Researcher: The target is cytokine-like protein 1 from the fish group Ostariophysi, and the site combines a stretch of helix with several loops. The binder is a nanobody.

Target sequence: MLRNTLCFLTLVPLVWGQPYPIPPTCYTKVLTMGKEISQRVVEMKTSHDTRSCTHHMPYLNIDVHNACVMHTMNSYMSMLDGLRQRRCGYSRRVQALRGMIRQLYIIMSQRCHGELVFTVDNCAALERRPMGG

Starting nanobody: QVQLQESGGGLVQPGGSLRLSCAASGSISSIKAMGWYRQPPGKQREWVATIASGGTTKYADSVKGRFAISRDNAKNTVYLQMNDLKPEDTAVYYCNAMERFTESWGQGTQVTVSS

Here is the predicted structure of the unmutated complex.
């Protein structure tokens, strides 16, 4: 007995009139943050204010489909925490990057768990060879 | 660039079934996963199901046991079999393709469950 579902077809103006683009998904958010983090790592390793402390650190490629990326982010935050008490270790660039990595880790560990599907679990694929390594 | 085309939406009675299709074209070798999202009238878009390139599937709790996602690699097409449909399944259904650094969306197909 299902007699009363047609009345909501009159809500077409509400759906039609909404100016929203397709709302971002958790996947869209983590993908965007991952791109930004990767770019900021390159900037940190090459910028004159931070490269003296950081040029030896690996690149951080955020592949949100690789389950090992969670471990890689933790390791990278530990490396940033382990920087000596040098001027470049205090820079806003380094502190902001560490914060962004933490935020992405939290978002991925708690919000995308059902939505985001890892297709690979391969830590070696995420590692860049250390310079001098 | 991946292009996605949904089809198979329509009007169905409660308890009925529909099968949605999403055909992928373009640079399809880069696709890591494909999925379905839906946007009910006046509500936020919600995740429905995902199938990874390796075959792993996942479902939202609200559709487990009723919906099945599958893929035909020869046709580069992902399907969503929707069984035991309920009025609350009424929504625009969007196909999504997930690549390493970007995503692509279809235009959506309307599913309406009513008597």

Modeller: Structures and changes in binding are all computed predictions, with no laboratory measurement behind them. Numbering runs sequentially along each chain, without an antibody scheme. Edited residues are always the binder's, and the partners they touch are the target's.

Researcher: Met98 in CDR3 rests against target Tyr27. What does M98R do to predicted binding?

Modeller: It strengthens predicted binding greatly, and this variant becomes the parent sequence for further edits. Arg98 keeps the Tyr27 contact and hydrogen-bonds to the Glu115 backbone, while binder Lys58 gains backbone bonds to target Gly114 and Leu116. Arginine probably fits because its long stem packs like methionine and its tip donates hydrogen bonds.

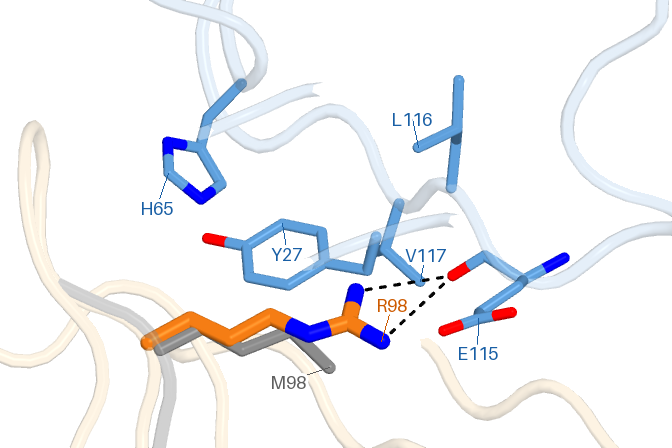
M98R is shown with the old side chain gray, the new one orange, and target residues including Tyr27 and Glu115 blue. Here and below, any dashes link polar atoms that lie close in one sampled model; only those that persist from model to model count as bonds in the text.

Researcher: Gly54 in CDR2 has no stable partner, and Thr102 in CDR3 grazes Leu31. Gain, loss or no change from G54N and T102S with the reversal R98M?

Modeller: A large predicted loss. Asn54 and Ser102 make only glancing contacts, and the backbone bonds from binder positions 98 and 58 disappear. Losing arginine is the likeliest cause, though this variant doesn't isolate it.

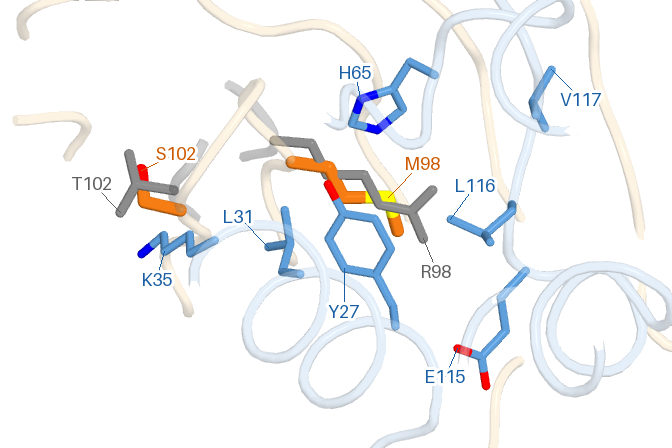
R98M and T102S are shown near target Tyr27, Leu31 and Glu115.

Researcher: Binder Lys32 in CDR1 touches His65, Thr50 in CDR2 touches Val117, and Phe101 in CDR3 touches Lys35. Are K32R, T50F, R98Y and F101W together beneficial, detrimental or neutral?

Modeller: Detrimental, by prediction. Arg32 forms a salt bridge with Asp63 and all three new rings find packing partners, but the binder shifts and position 98 loses its bond to Glu115. The added packing apparently cannot compensate.

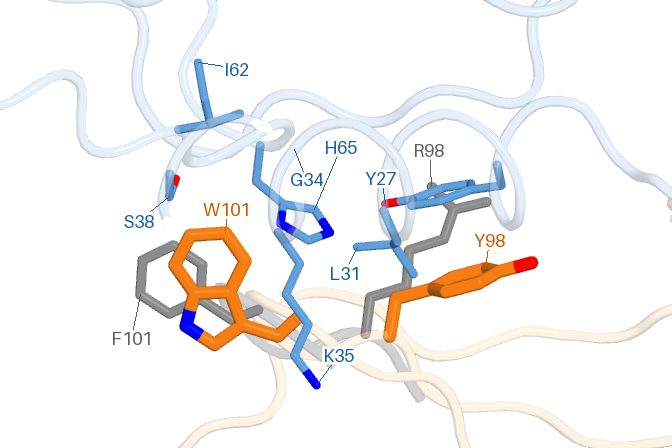
F101W and R98Y are shown with target Tyr27, Leu31, Lys35 and Ile62.

Researcher: Glu103 in CDR3 lies against Tyr27 and hydrogen-bonds to Thr28. With E103N, R98F and F101K, would you expect a stronger or weaker binder?

Modeller: Much weaker, in the prediction. No reliable bound arrangement emerges, so there are no new contacts to interpret. Removing the hydrogen-bonding Arg98 and Glu103 while putting a positive charge near target Lys35 may contribute.

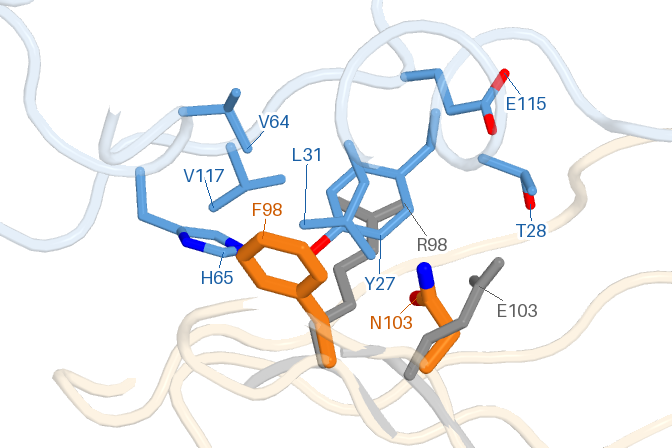
R98F and E103N are overlaid on the parent sequence's pose, near target Tyr27, Thr28 and Glu115.

Researcher: Rank G54N alone, at that unengaged glycine, against the parent sequence. Which is predicted to bind more strongly?

Modeller: Neither; they look equivalent. Asn54 only brushes Phe118 and Thr119. Binder Ala52 gains contact with target Val117 while binder Lys58 lets go of Gly114, perhaps an even trade. The edit is not kept.

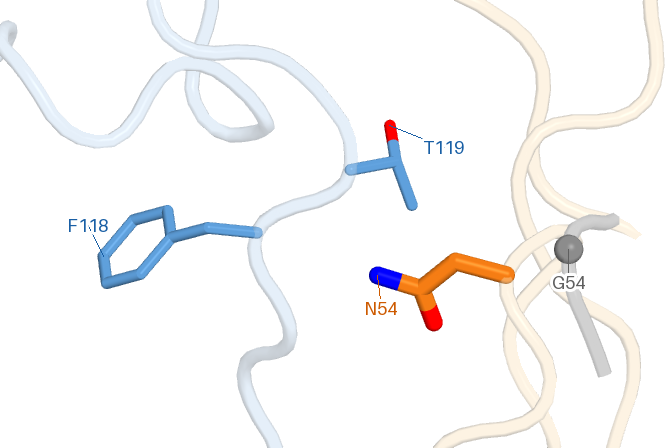
G54N is shown beside target Phe118 and Thr119.

Researcher: Ser29 in CDR1 and Thr56 in CDR2 lack stable contacts, while Phe101 meets Lys35 and Thr102 grazes Leu31. What do S29A, T56R, F101Y and T102E do?

Modeller: They strengthen predicted binding, and all four enter the parent sequence. Arg56 bonds to the Phe118 backbone and forms a salt bridge with Asp121, and Tyr101 has a backbone hydrogen bond with Lys35. Ala29 stays unengaged, Glu102 touches only lightly, and binder Lys58 loses its backbone bonds. Arg56 plausibly helps by reaching an acidic partner, but its share can't be separated.

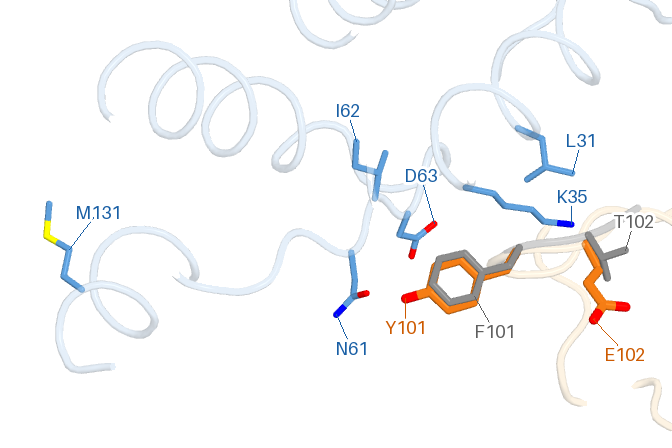
F101Y and T102E are shown with target Leu31, Lys35 and Ile62.

Researcher: Gly54 still has no regular partner in this parent sequence. Gain, loss or no change from G54N here?

Modeller: No predicted change, so glycine stays. Asn54 again skims Phe118 and Thr119, probably too lightly to matter. The salt bridge from binder Arg56 to Asp121 drops out without evident cost.

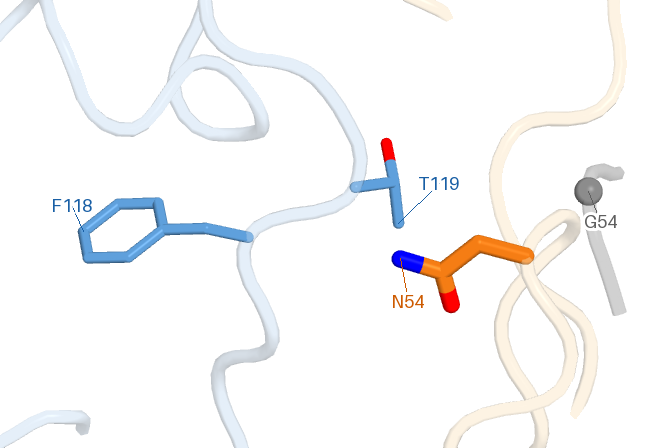
G54N is drawn with target Phe118 and Thr119.

Researcher: Tyr101 has that backbone bond with Lys35. Choose one label for Y101W: beneficial, detrimental or neutral.

Modeller: Neutral, as modelled, and tyrosine stays. Trp101 keeps the bond and adds packing against Lys35, Asn61 and Ile62. There seems to be room for a larger ring but little reward for it.

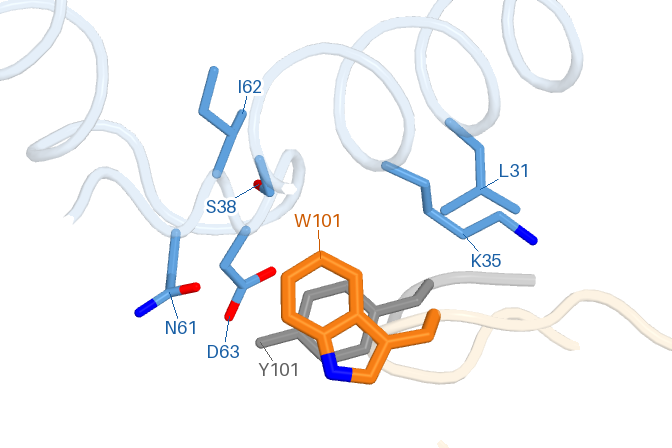
Y101W is shown among target Lys35, Asn61 and Ile62.

Researcher: Thr50 touches Val117, Arg56 holds Phe118 and Asp121, Glu99 in CDR3 grazes Tyr27 and His65, and Tyr101 bonds with Lys35. Would you expect T50I, R56H, E99D and Y101E to give a stronger or weaker binder?

Modeller: A far weaker one is predicted. Ile50 and Glu101 preserve the old contacts and Asp99 gains a backbone bond with Tyr27, but His56 loses hold of the target. Histidine's shorter reach and weaker charge may explain it, as might placing Glu101 near acidic target Asp63.

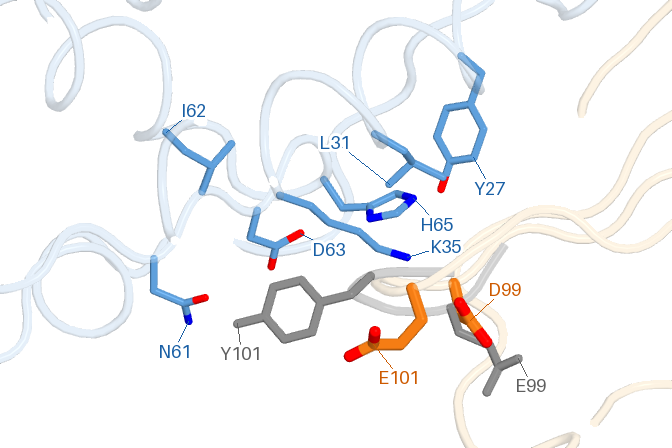
Y101E and E99D are shown with target Tyr27, Lys35, Asp63 and His65.

Researcher: In CDR2, Gly54 and Thr57 are unengaged, and Lys58 lies on Val117, close to the similarly positive target Arg111. How does a variant with G54N, T57E and K58N rank against the parent sequence?

Modeller: The variant is predicted to bind more strongly and becomes the parent sequence. Asn54 now hydrogen-bonds to the Phe118 and Thr119 backbones, Asn58 bonds to the Gly114 backbone, and binder Arg56 settles against Val117. Glu57 finds no stable partner. Less charge repulsion and a better fit along the loop probably both help. Since G54N alone is neutral, any benefit from it seems to depend on its neighbours.

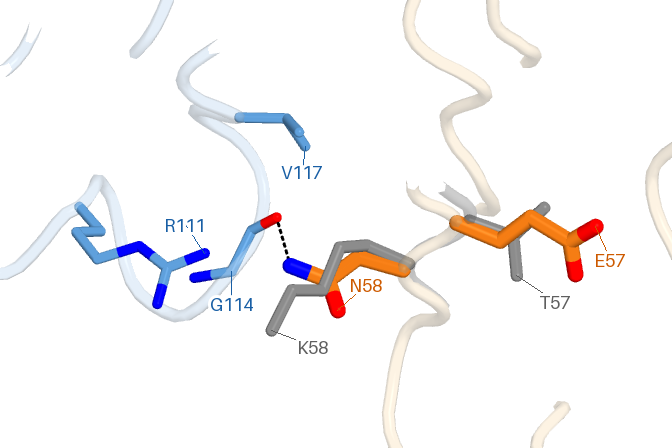
K58N and T57E are shown with target Arg111, Gly114 and Val117.

Researcher: Arg98 still contacts Tyr27 and the Glu115 backbone. What does R98M alone do?

Modeller: It weakens predicted binding. Met98 keeps the packing but cannot make the hydrogen bond, and although binder Thr50 picks up a bond to that backbone, it apparently falls short as a substitute. This points to arginine's polar tip as the useful part.

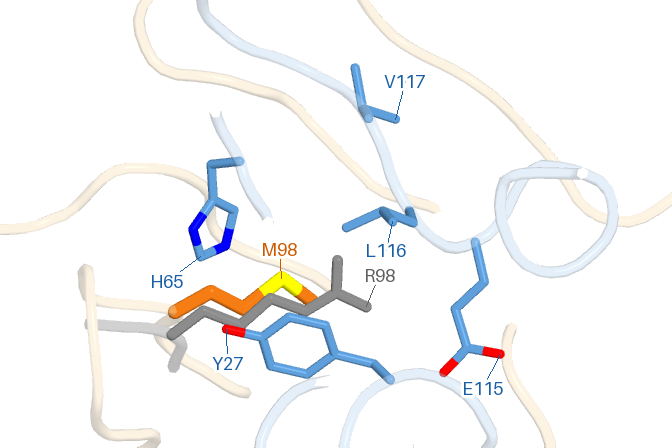
R98M is shown with target Tyr27, Glu115 and Val117.

Researcher: Tyr101 retains its backbone bond with Lys35. Gain, loss or no change from Y101W in this parent sequence?

Modeller: No change is predicted, so it isn't kept. Trp101 preserves the bond and spreads over Lys35, Asn61, Ile62 and Asp63. However, a salt bridge that binder Glu102 now makes with Lys35 in the parent sequence is lost, possibly cancelling any gain.

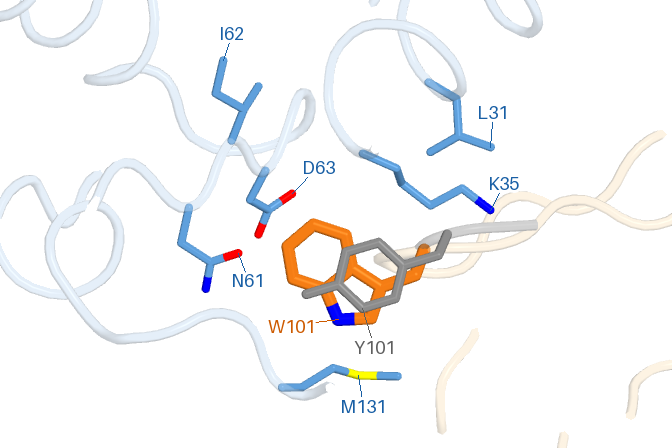
Y101W is drawn with target Lys35, Asn61, Ile62 and Asp63.

Researcher: Ala52 in CDR2 grazes Val117 and Thr119, Arg56 engages Val117, Phe118 and Asp121, and Tyr101 and Glu102 hold Lys35. Which label fits A52V, R56K, Y101I and E102D: beneficial, detrimental or neutral?

Modeller: Detrimental, as computed. Val52 and Ile101 add packing, and Lys56 keeps the Asp121 bridge but misses the Phe118 backbone. The shorter Asp102 loses the Lys35 bridge, and binder Arg100 loses its own to Asp63. These polar losses together probably outweigh the packing.

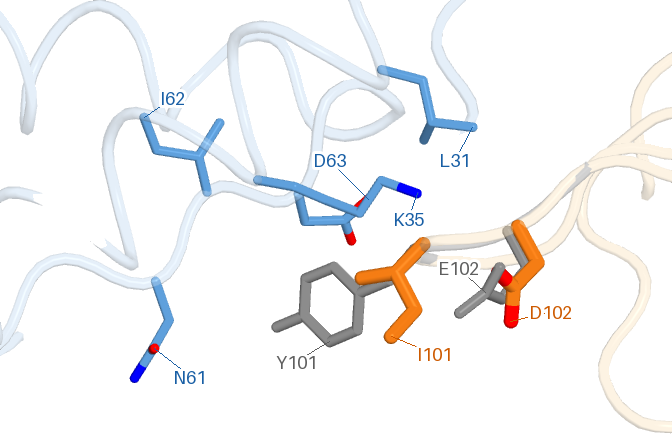
Y101I and E102D are shown near target Leu31, Lys35 and Asp63.

Researcher: Lys32 rests on His65 and Thr50 on Val117, while Arg56 and Glu102 make their salt bridges. Is a binder with K32F, T50D, R56K and E102L expected to be stronger or weaker?

Modeller: It is predicted to be much weaker, with a placement too uncertain to read contacts from. One possible cause is the cost of burying charged Asp50 against nonpolar Val117, but any of the edits could contribute.

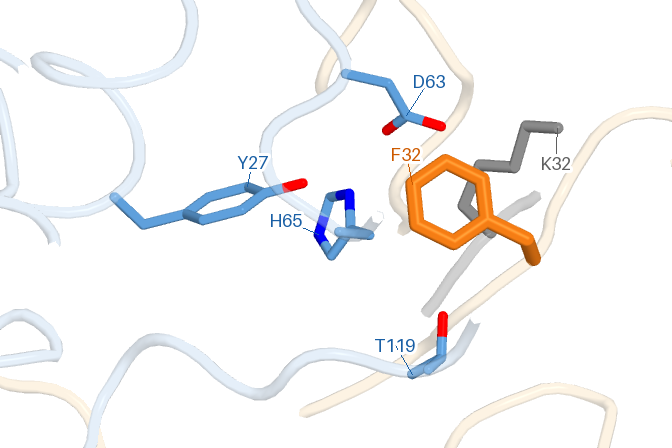
K32F is shown with target Tyr27, Asp63 and His65.

Researcher: Ser53 in CDR2 skims Thr119, Lys32 meets His65, and Tyr101 and Glu102 meet Lys35. Rank K32R, S53Q, Y101F and E102I together against the parent sequence.

Modeller: They look equivalent in predicted binding, so the parent sequence stays. Gln53 still skims Thr119, and Phe101 keeps the backbone bond. Ile102 gives up the Lys35 salt bridge while Arg32 gains one with Asp63, which may balance out.

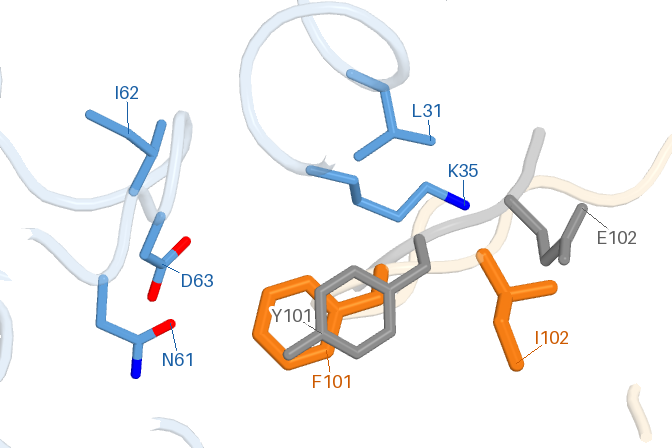
Y101F and E102I are shown with target Leu31, Lys35 and Ile62.

Researcher: Asn54 and Asn58 bond to the target's backbone, Glu99 touches only lightly, and Arg100 in CDR3 pairs with Asp63. What do N54I, N58Q, E99T and R100H do?

Modeller: They weaken predicted binding sharply. Ile54 and Gln58 lose those backbone bonds, His100 touches Asp63 without a salt bridge, and binder Glu102 loses its bridge too. Thr99 gains a backbone bond with His65, presumably too little to replace so many polar links.

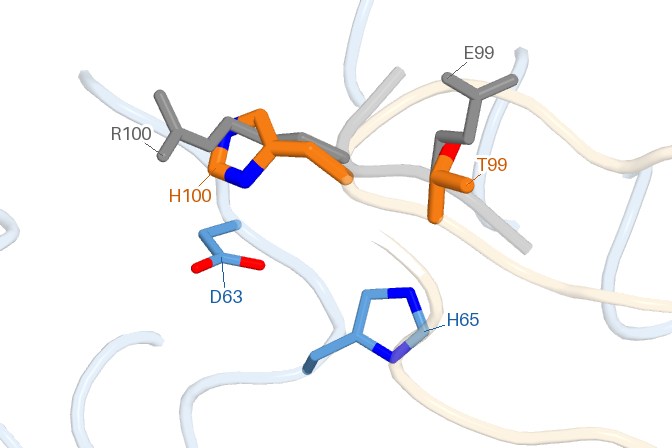
R100H and E99T are shown beside target Asp63 and His65.

Researcher: Asn54 holds Phe118 and Thr119, and Tyr101 and Glu102 hold Lys35. Gain, loss or no change from N54L, Y101H and E102D?

Modeller: A predicted loss. His101 keeps the backbone bond, but the Leu54 side chain cannot hydrogen-bond, and Asp102 no longer pairs with Lys35. Either or both could be responsible.

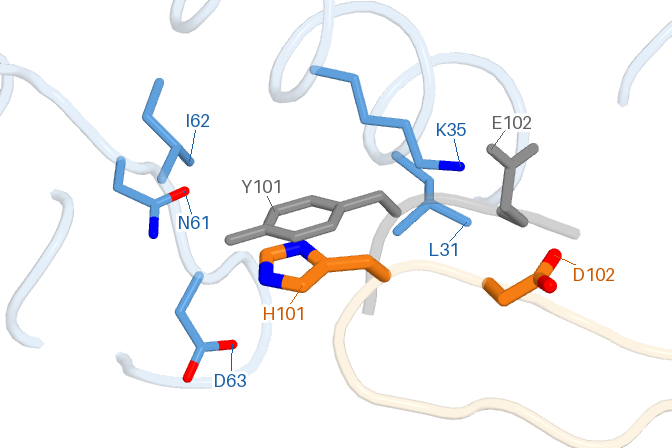
Y101H and E102D are shown with target Leu31, Lys35 and Asp63.

Researcher: Which design comes out best overall?

Modeller: The one carrying S29A, G54N, T56R, T57E, K58N, M98R, F101Y and T102E. It is predicted to bind far better than the starting nanobody, with a confidently modelled interface.

Final sequence: QVQLQESGGGLVQPGGSLRLSCAASGSIASIKAMGWYRQPPGKQREWVATIASNGRENYADSVKGRFAISRDNAKNTVYLQMNDLKPEDTAVYYCNARERYEESWGQGTQVTVSS

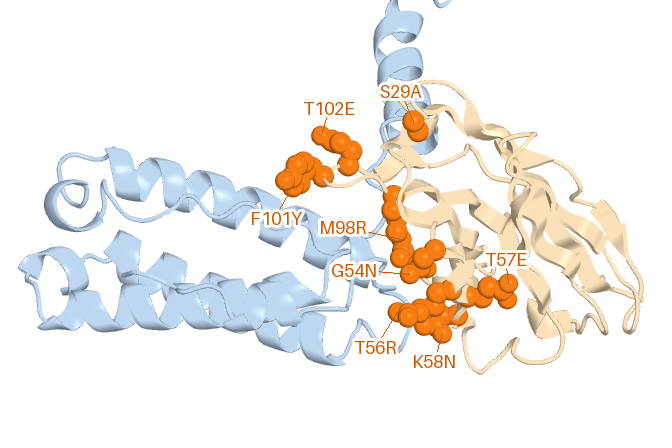
The whole final complex is shown with the target pale blue, the binder pale orange, and side chains that differ from the start as orange spheres.

Researcher: What does this target want from a binder?

Modeller: The predictions favor side chains that hydrogen-bond to the backbone of the target loop from Gly114 to Thr119. Binder Arg98 has the clearest support, bonding there while packing against target Tyr27. Binder Asn54, Arg56 and Asn58 extend that grip, with Arg56 also pairing with target Asp121, though their support comes from grouped edits.

Elsewhere, binder Arg100 pairs with target Asp63, Glu103 bonds to target Thr28, and Glu102 makes a seemingly replaceable bridge to target Lys35. The binder's framework residues Tyr37, Arg45, Trp47 and Trp105 supply packing, but no variant tests them. Binder position 101 tolerates different large aromatic rings.

The predictions argue against methionine at binder position 98 and, less directly, against rings there, shorter side chains at 56, nonpolar ones at 54, or charges at 50 and 101. Overall, they favor keeping well-placed polar contacts over trading them for extra packing.